A helical surface that mixes leucine and isoleucine with glutamate, lysine and small polar residues poses a chemical problem: a binder must cover greasy side chains without stranding the charges beside them. Here that surface belongs to a transcription elongation factor GreA/GreB N-terminal domain-containing protein, and the binder is a nanobody. All structures and outcomes below are computed, and nothing has been measured.

Target sequence: MTTILTVEGVKKIKEELEYVISSKLLEVEQRLELIRKHGGDIKDATEERDFYKGRIPYLENMLATAKIVGRE

Starting nanobody: QVQLVESGGGLVQTGDSLRLSCAASGRTFSILALGWFRQAPGKERELVAAIRRSAGSAYYADFAKGRFTISRDNAKNMLYLRMSSLKPEDTAVYYCAALVQSYTGGDPQYKLYWGQGTQVTVSS

Predicted structure:
Amino acid sequence: MTTILTVEGVKKIKEELEYVISSKLLEVEQRLELIRKHGGDIKDATEERDFYKGRIPYLENMLATAKIVGRE
Amino acid sequence: QVQLVESGGGLVQTGDSLRLSCAASGRTFSILALGWFRQAPGKERELVAAIRRSAGSAYYADFAKGRFTISRDNAKNMLYLRMSSLKPEDTAVYYCAALVQSYTGGDPQYKLYWGQGTQVTVSS
Repeated sequence: MTTILTVEGVKKIKEELEYVISSKLLEVEQRLELIRKHGGDIKDATEERDFYKGRIPYLENMLATAKIVGRE
Repeated sequence: QVQLVESGGGLVQTGDSLRLSCAASGRTFSILALGWFRQAPGKERELVAAIRRSAGSAYYADFAKGRFTISRDNAKNMLYLRMSSLKPEDTAVYYCAALVQSYTGGDPQYKLYWGQGTQVTVSS
């Protein structure tokens, strides 16, 4: 499946991928580590981690199948 | 398995600059992202800045934007944080972290590896 993107669209997907990896996944993995160490309900953090874990291949597939269109 | 060693912390005055370094070793090819967290006394550890190991933009927490710069040297497996215009509220232990991706059993897994931390103290 080909994803049709502009240069701006590619930039926005790359920015979201950076945000998911470099902010959200790092932060939630840190919270999981604290819960494992001190105890507590791990369910919400696990669901959040699974959401971001699934989003990475989704965004990567959009970039890998992108056909870039635009003016210049 | 990844090992991280921070350096560059110390006591500085308000307005000073400081550069933190982090050396990564071990299975560094599995690192997906590198980042800096900090923990002030009585507070939870918070993300400061992070950058993907591959090409990409860095992410900064709001308090770090315009004052801190994260950078990396993949050939040397080094991560840096240049901090400028330091304030007393930046006083904390700064930790280097690596988010490692692996495919044990065919499924992707994520694990954080941490350095031991380096103290940054900013006096008024």

Residues are numbered sequentially along each chain, not by an antibody scheme. CDR1, CDR2 and CDR3 are the nanobody's variable loops. Each mutant is made from, and compared with, the best design so far.

## Mutant 1: position 33

Problem: The starting nanobody has no reliably modelled pose, so its contacts are unknown. What happens on changing Ala33 to Val in CDR1?

Solution: The mutant is a better predicted binder, and Val33 is carried forward. It rests against target Ile21, where its branched side chain probably offers more nonpolar surface than alanine's methyl group.

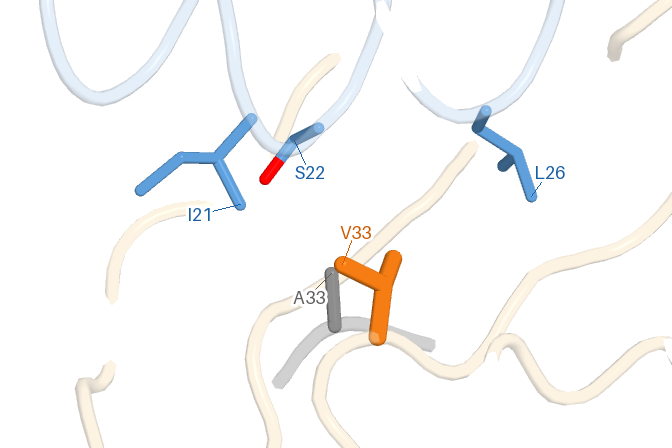
Ala33 to Val near target Ile21, Ser22 and Leu26, with the old side chain gray, the new one orange and target residues blue. The close-ups each come from a single predicted structure, whose polar contacts are dashed; some don't hold up in repeat predictions, and the text doesn't count them.

## Mutant 2: positions 50 and 107

Problem: Ala50 in CDR2 lies against target Ser22, and Asp107 in CDR3 forms a salt bridge with target Lys53. How does the nanobody fare with Ala50 to Tyr and Asp107 to Trp?

Solution: It ranks far worse, with no dependable pose. Crowding near Ser22, loss of the charge pair, or both could be responsible.

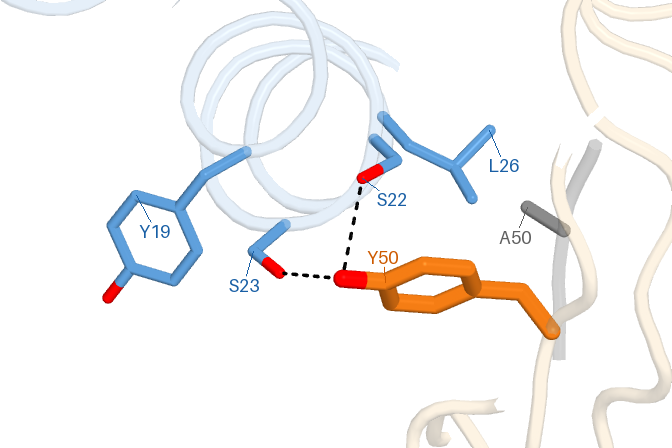
Ala50 to Tyr beside target Tyr19, Ser22, Ser23 and Leu26.

## Mutant 3: positions 53 and 104

Problem: Neither the nanobody's Arg53 in CDR2 nor its Thr104 in CDR3 touches the target consistently. What follows from Arg53 to Lys with Thr104 to Ile?

Solution: Predicted binding is about the same, and neither mutation is kept. The new side chains also lack steady contacts, which likely explains the indifference.

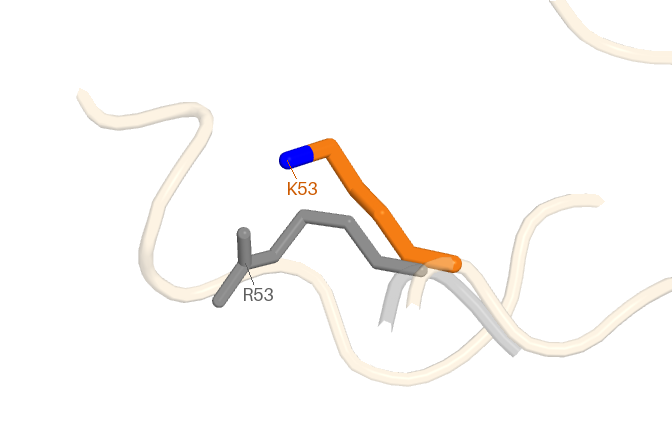
Arg53 to Lys, with no target residue near enough to draw.

## Mutant 4: positions 33 and 107

Problem: Val33 meets target Ile21, while Asp107 pairs with target Lys53. What comes of Val33 to Phe plus Asp107 to Tyr?

Solution: The pair is predicted to diminish binding greatly, and the pose becomes uncertain. A ring may be too large at position 33, and tyrosine lacks aspartate's charge, but this mutant cannot separate those effects.

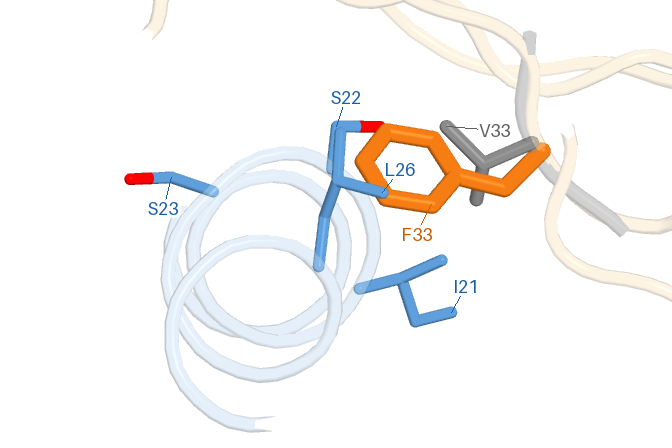
Val33 to Phe, laid onto the earlier design's pose, near target Ile21, Ser22, Ser23 and Leu26.

## Mutant 5: positions 52 and 112

Problem: Arg52 in CDR2 lies along target Glu18 and Ile21, forming a salt bridge with the glutamate. Leu112 in CDR3 touches target Gln30. What do Arg52 to Met and Leu112 to Ala do?

Solution: This is a much poorer predicted binder, without a settled pose. Methionine removes a charge and alanine removes packing surface, and either loss might matter.

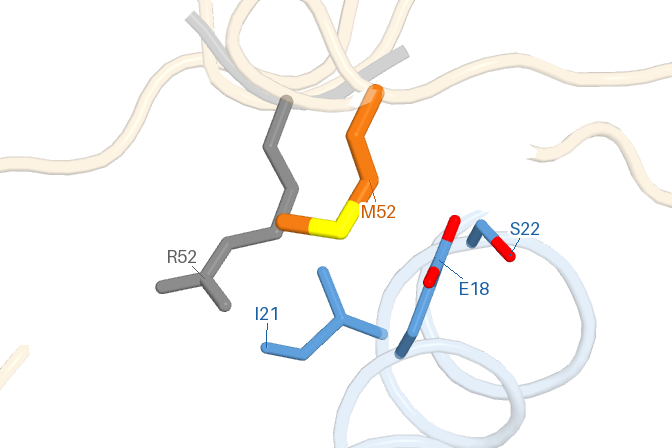
Arg52 to Met near target Glu18, Ile21 and Ser22.

## Mutant 6: position 112

Problem: Leu112 leans on target Gln30. What is the effect of Leu112 to Ile?

Solution: The ranking hardly moves, so leucine stays. Ile112 reaches target Leu26, Glu29 and Gln30, and nanobody Pro108 gains contact with target Lys53. The added contacts bring no clear advantage, perhaps because the two isomers supply similar nonpolar bulk.

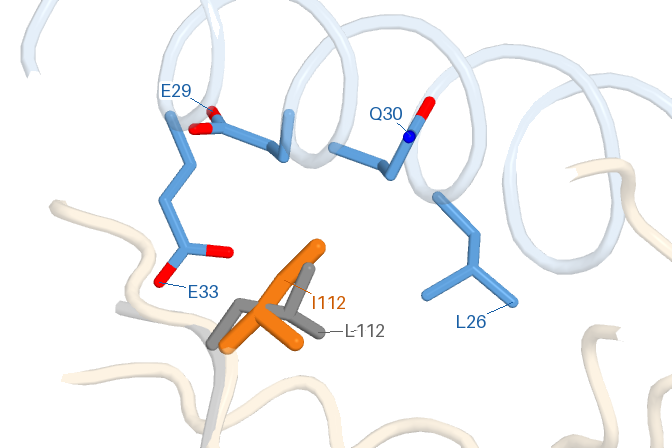
Leu112 to Ile beside target Leu26, Glu29, Gln30 and Glu33.

## Mutant 7: position 52

Problem: Arg52 pairs with target Glu18 and brushes against Ile21. How does Arg52 to Trp compare?

Solution: It underperforms badly in silico and cannot be placed with confidence. Tryptophan, like the earlier methionine, offers nonpolar surface but no positive charge, suggesting that the salt bridge matters. The ring's bulk may also interfere.

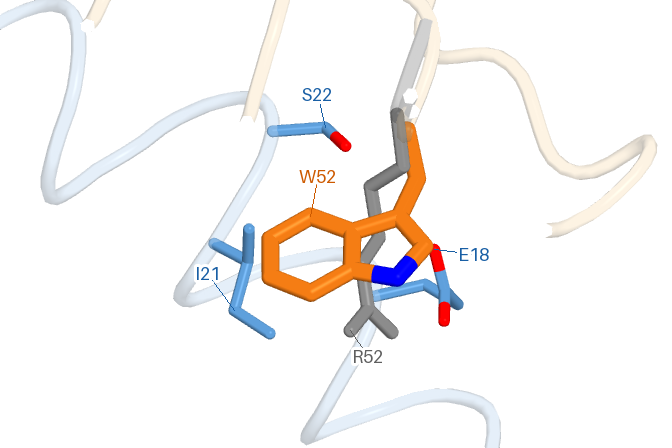
Arg52 to Trp, laid onto the earlier design's pose, near target Glu18, Ile21 and Ser22.

## Mutant 8: position 107

Problem: Asp107 makes a salt bridge to target Lys53. What does Asp107 to Tyr do alone?

Solution: The mutant is predicted to bind more weakly, and its pose is unresolved. Losing the lysine's charged partner is a likely cause. The drop is milder than in mutant 4, which suggests that Phe33 added a penalty there.

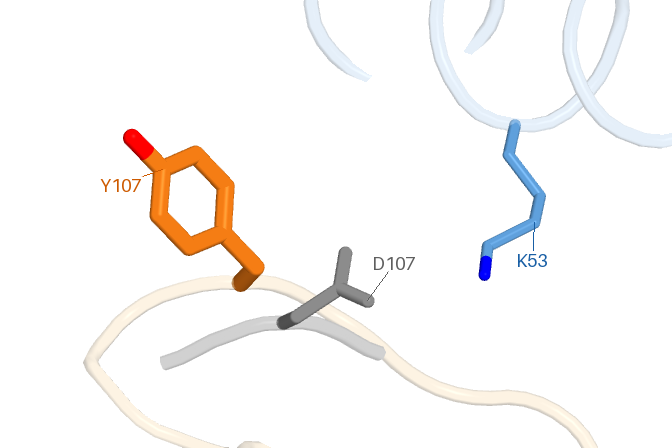
Asp107 to Tyr near target Lys53.

## Mutant 9: position 112

Problem: Leu112 sits against target Gln30, a polar residue. How does Leu112 to Asn fare?

Solution: It ranks much worse, and no reliable pose emerges. Asparagine could in principle hydrogen bond with glutamine, but this spot seems to favor nonpolar packing. Glutamine's side chain has a hydrocarbon stretch that leucine or isoleucine can cover.

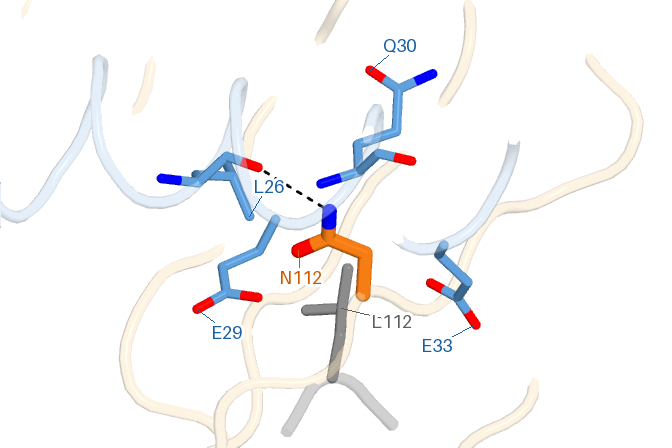
Leu112 to Asn beside target Leu26, Glu29, Gln30 and Glu33.

## Mutant 10: positions 32 and 112

Problem: Leu32 in CDR1 contacts target Ile21, and Leu112 contacts target Gln30. What results from Leu32 to Trp with Leu112 to Lys?

Solution: The mutant is predicted to bind far more weakly, with no clear placement. Lysine may suit position 112 poorly despite nearby target glutamates, or tryptophan may be oversized at position 32. The blame cannot be divided.

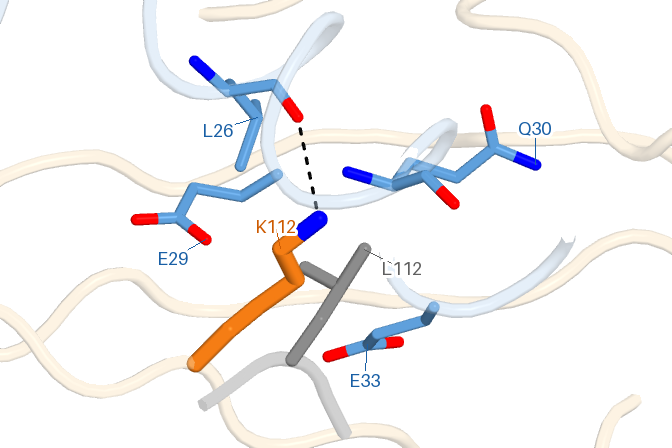
Leu112 to Lys near target Leu26, Glu29, Gln30 and Glu33.

## Mutant 11: position 99

Problem: Leu99 in CDR3 nestles against target Leu25, Leu26 and Glu29. What happens with Leu99 to His?

Solution: This mutation is predicted to diminish binding sharply, leaving the pose in doubt. A flat, polar ring is probably a poor match for the target's adjacent leucines.

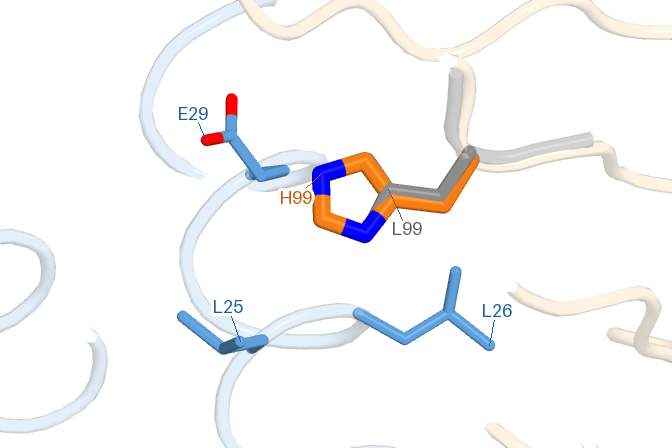
Leu99 to His beside target Leu25, Leu26 and Glu29.

## Mutant 12: position 33

Problem: Val33 presses on target Ile21. What does Val33 to Tyr bring?

Solution: The result is a far poorer predicted binder with no trustworthy pose. Taken with the alanine and phenylalanine versions, this suggests a space that valine fills and an aromatic ring overfills.

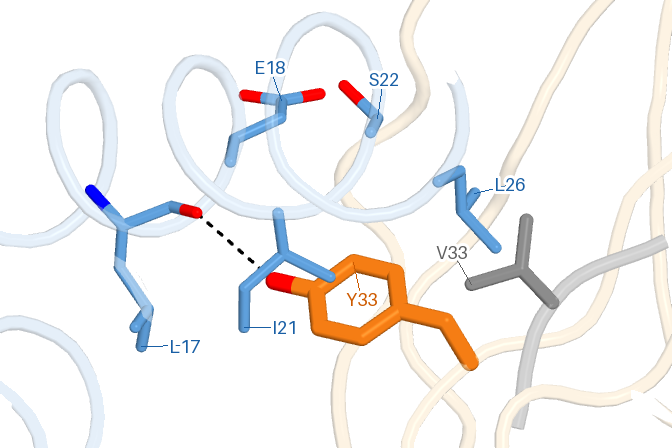
Val33 to Tyr near target Leu17, Glu18, Ile21, Ser22 and Leu26.

## Mutant 13: position 30

Problem: Ser30 in CDR1 makes no lasting contact with the target. What is the effect of Ser30 to Asn?

Solution: The two designs rank roughly level, and serine is retained. Asn30 makes no steady contact either, so the exchange probably lies outside the interface.

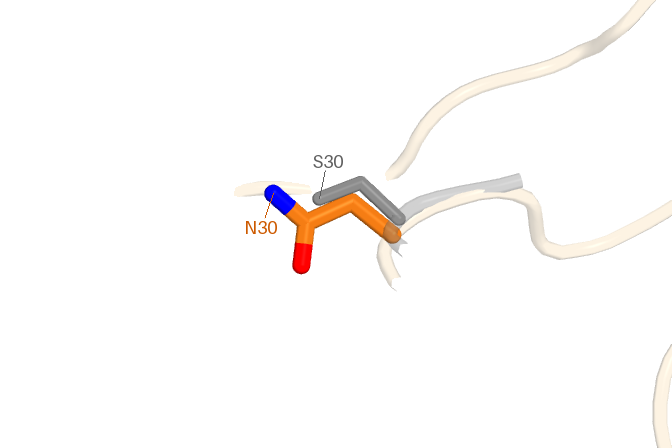
Ser30 to Asn, with no target residue close enough to show.

## Mutant 14: positions 99 and 112

Problem: Leu99 covers target Leu25, Leu26 and Glu29, while Leu112 meets target Gln30. How do Leu99 to Pro and Leu112 to Ser perform together?

Solution: They underperform severely in silico, and the pose is no longer secure. Both mutations remove nonpolar surface, and proline may also distort the loop, though neither is tested alone.

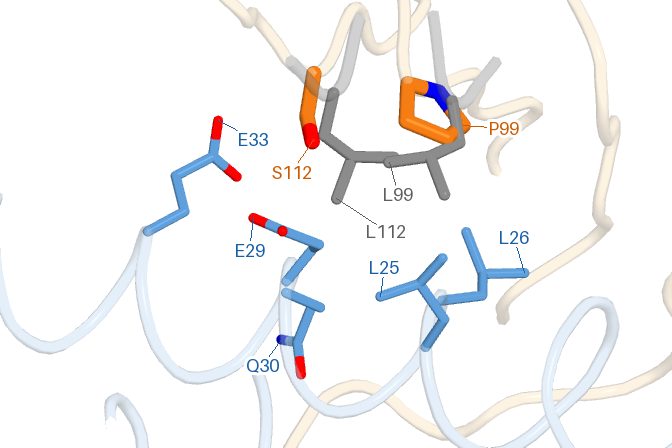
Leu99 to Pro and Leu112 to Ser, laid onto the earlier design's pose, near target Leu25, Leu26, Glu29, Gln30 and Glu33.

## Mutant 15: position 32

Problem: Leu32 rests on target Ile21. What follows from Leu32 to Tyr?

Solution: The mutant outperforms the best design so far in silico and takes its place. Tyr32 keeps the Ile21 contact, while nanobody Leu99 loses touch with target Leu26. These contacts do not explain the gain, although a broader ring might cover the isoleucine better.

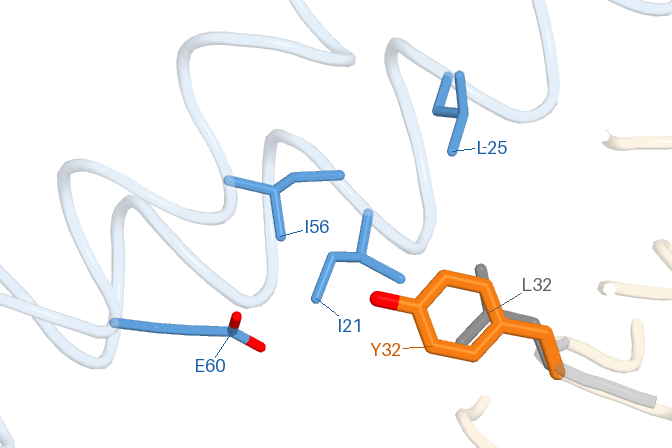
Leu32 to Tyr near target Ile21, Leu25, Ile56 and Glu60.

## Mutant 16: positions 50 and 59

Problem: In CDR2, Ala50 touches target Ser22, and Tyr59 lies against target Tyr19 and Ser23. What comes of Ala50 to Gly with Tyr59 to Asn?

Solution: The pair is predicted to boost binding, and both mutations are carried forward. Gly50 only grazes target Ser22 and Leu26. Asn59 contacts target Tyr19 and hydrogen bonds to the backbone of target Glu18. Elsewhere, nanobody Tyr32 gains target Leu25, while nanobody Val33 and Leu47 both gain target Leu26. Smaller residues may let the helix settle closer, but neither mutation can be credited alone.

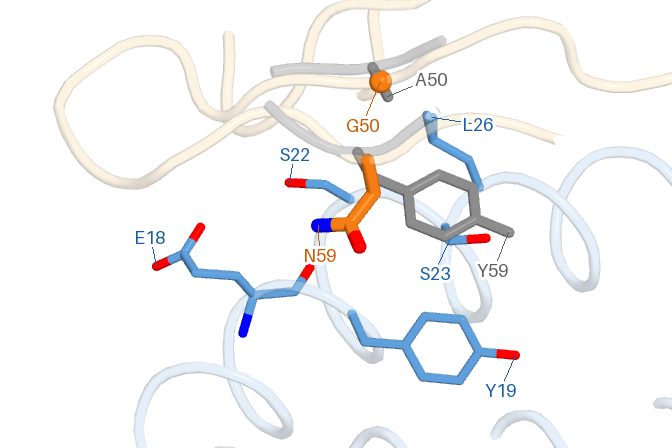
Tyr59 to Asn and Ala50 to Gly near target Glu18, Tyr19, Ser22, Ser23 and Leu26.

## Mutant 17: position 112

Problem: Leu112 now contacts target Glu29 as well as Gln30. How does Leu112 to Gly compare?

Solution: The mutant ranks far worse and lacks a convincing pose. Glycine removes the side chain and may loosen the loop, consistent with a need for nonpolar bulk here.

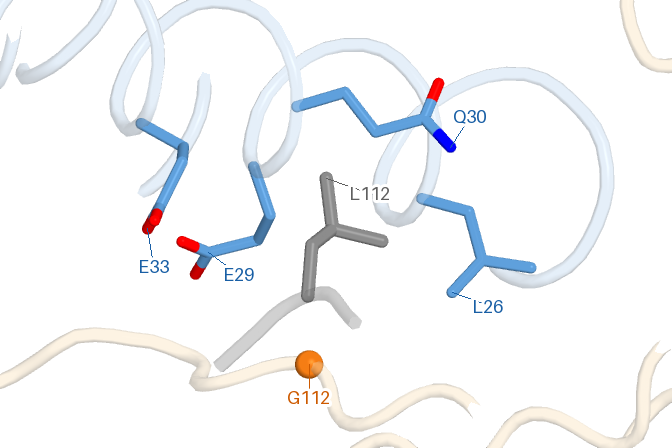
Leu112 to Gly beside target Leu26, Glu29, Gln30 and Glu33.

## Mutant 18: position 57

Problem: Ser57 in CDR2 just skims target Glu18 and Ser22. What does Ser57 to Asn do?

Solution: Predicted binding is essentially unchanged, so serine remains. Asn57 touches the same residues just as lightly, apparently too far out on the rim to matter.

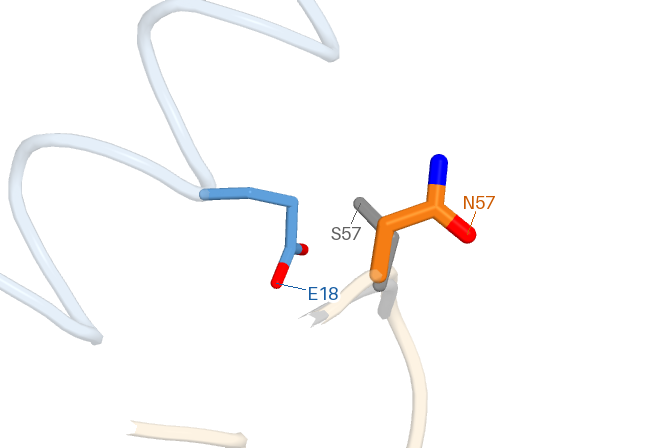
Ser57 to Asn near target Glu18.

## Mutant 19: position 104

Problem: Thr104 has no consistent partner on the target. What happens with Thr104 to Ile alone?

Solution: It ranks about the same and is not adopted. Ile104 finds no steady partner either, and extra nonpolar surface presumably adds little with nothing to cover.

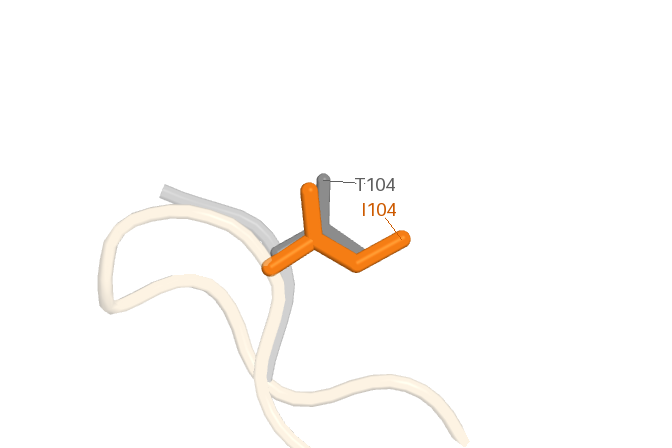
Thr104 to Ile, with no target residue within drawing range.

## What this target wants

The best design overall is mutant 16, which carries Leu32 to Tyr, Ala33 to Val, Ala50 to Gly and Tyr59 to Asn. It ranks far better than the start, and its interface is predicted with confidence.

Final nanobody: QVQLVESGGGLVQTGDSLRLSCAASGRTFSIYVLGWFRQAPGKERELVAGIRRSAGSANYADFAKGRFTISRDNAKNMLYLRMSSLKPEDTAVYYCAALVQSYTGGDPQYKLYWGQGTQVTVSS

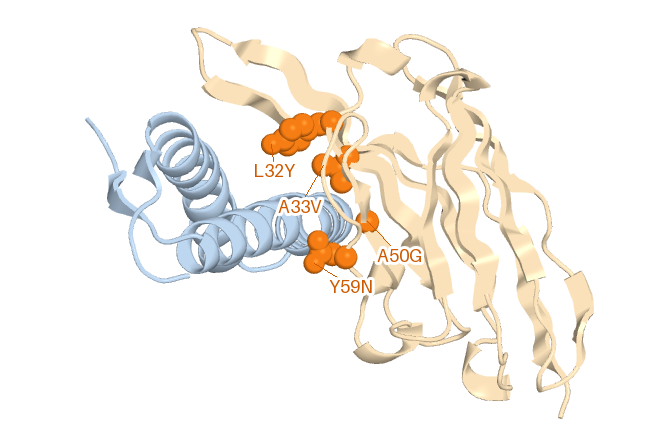
The whole final complex, with the target pale blue, the nanobody pale orange and side chains that differ from the start as orange spheres.

The predictions favor nonpolar cover for target Ile21, Leu25 and Leu26, supplied by the nanobody's Tyr32, compact Val33 and Leu99. At position 112 they favor leucine or isoleucine against target Glu29 and Gln30. Around this core, they favor opposite charges, with nanobody Arg52 facing target Glu18 and nanobody Asp107 facing target Lys53. The small Gly50 and hydrogen-bonding Asn59 are favored as a pair.

Several unmutated nanobody positions complete the modelled interface. In the framework, Phe37 meets target Leu26 and Gln30, Leu47 meets Ser23, Leu26 and Glu27, and Trp114 lies on Gln30 and hydrogen bonds to Glu33. In CDR3, Tyr110 contacts target Leu25, Glu29 and Lys53, and the backbone of Pro108 hydrogen bonds to that lysine.

The predictions argue against aromatic rings at nanobody position 33, polar or tiny residues in place of Leu99 or Leu112, and trading either salt bridge for an aromatic side chain. The mutations tried at nanobody positions 30, 53, 57 and 104, which have little or no target contact, make no clear predicted difference.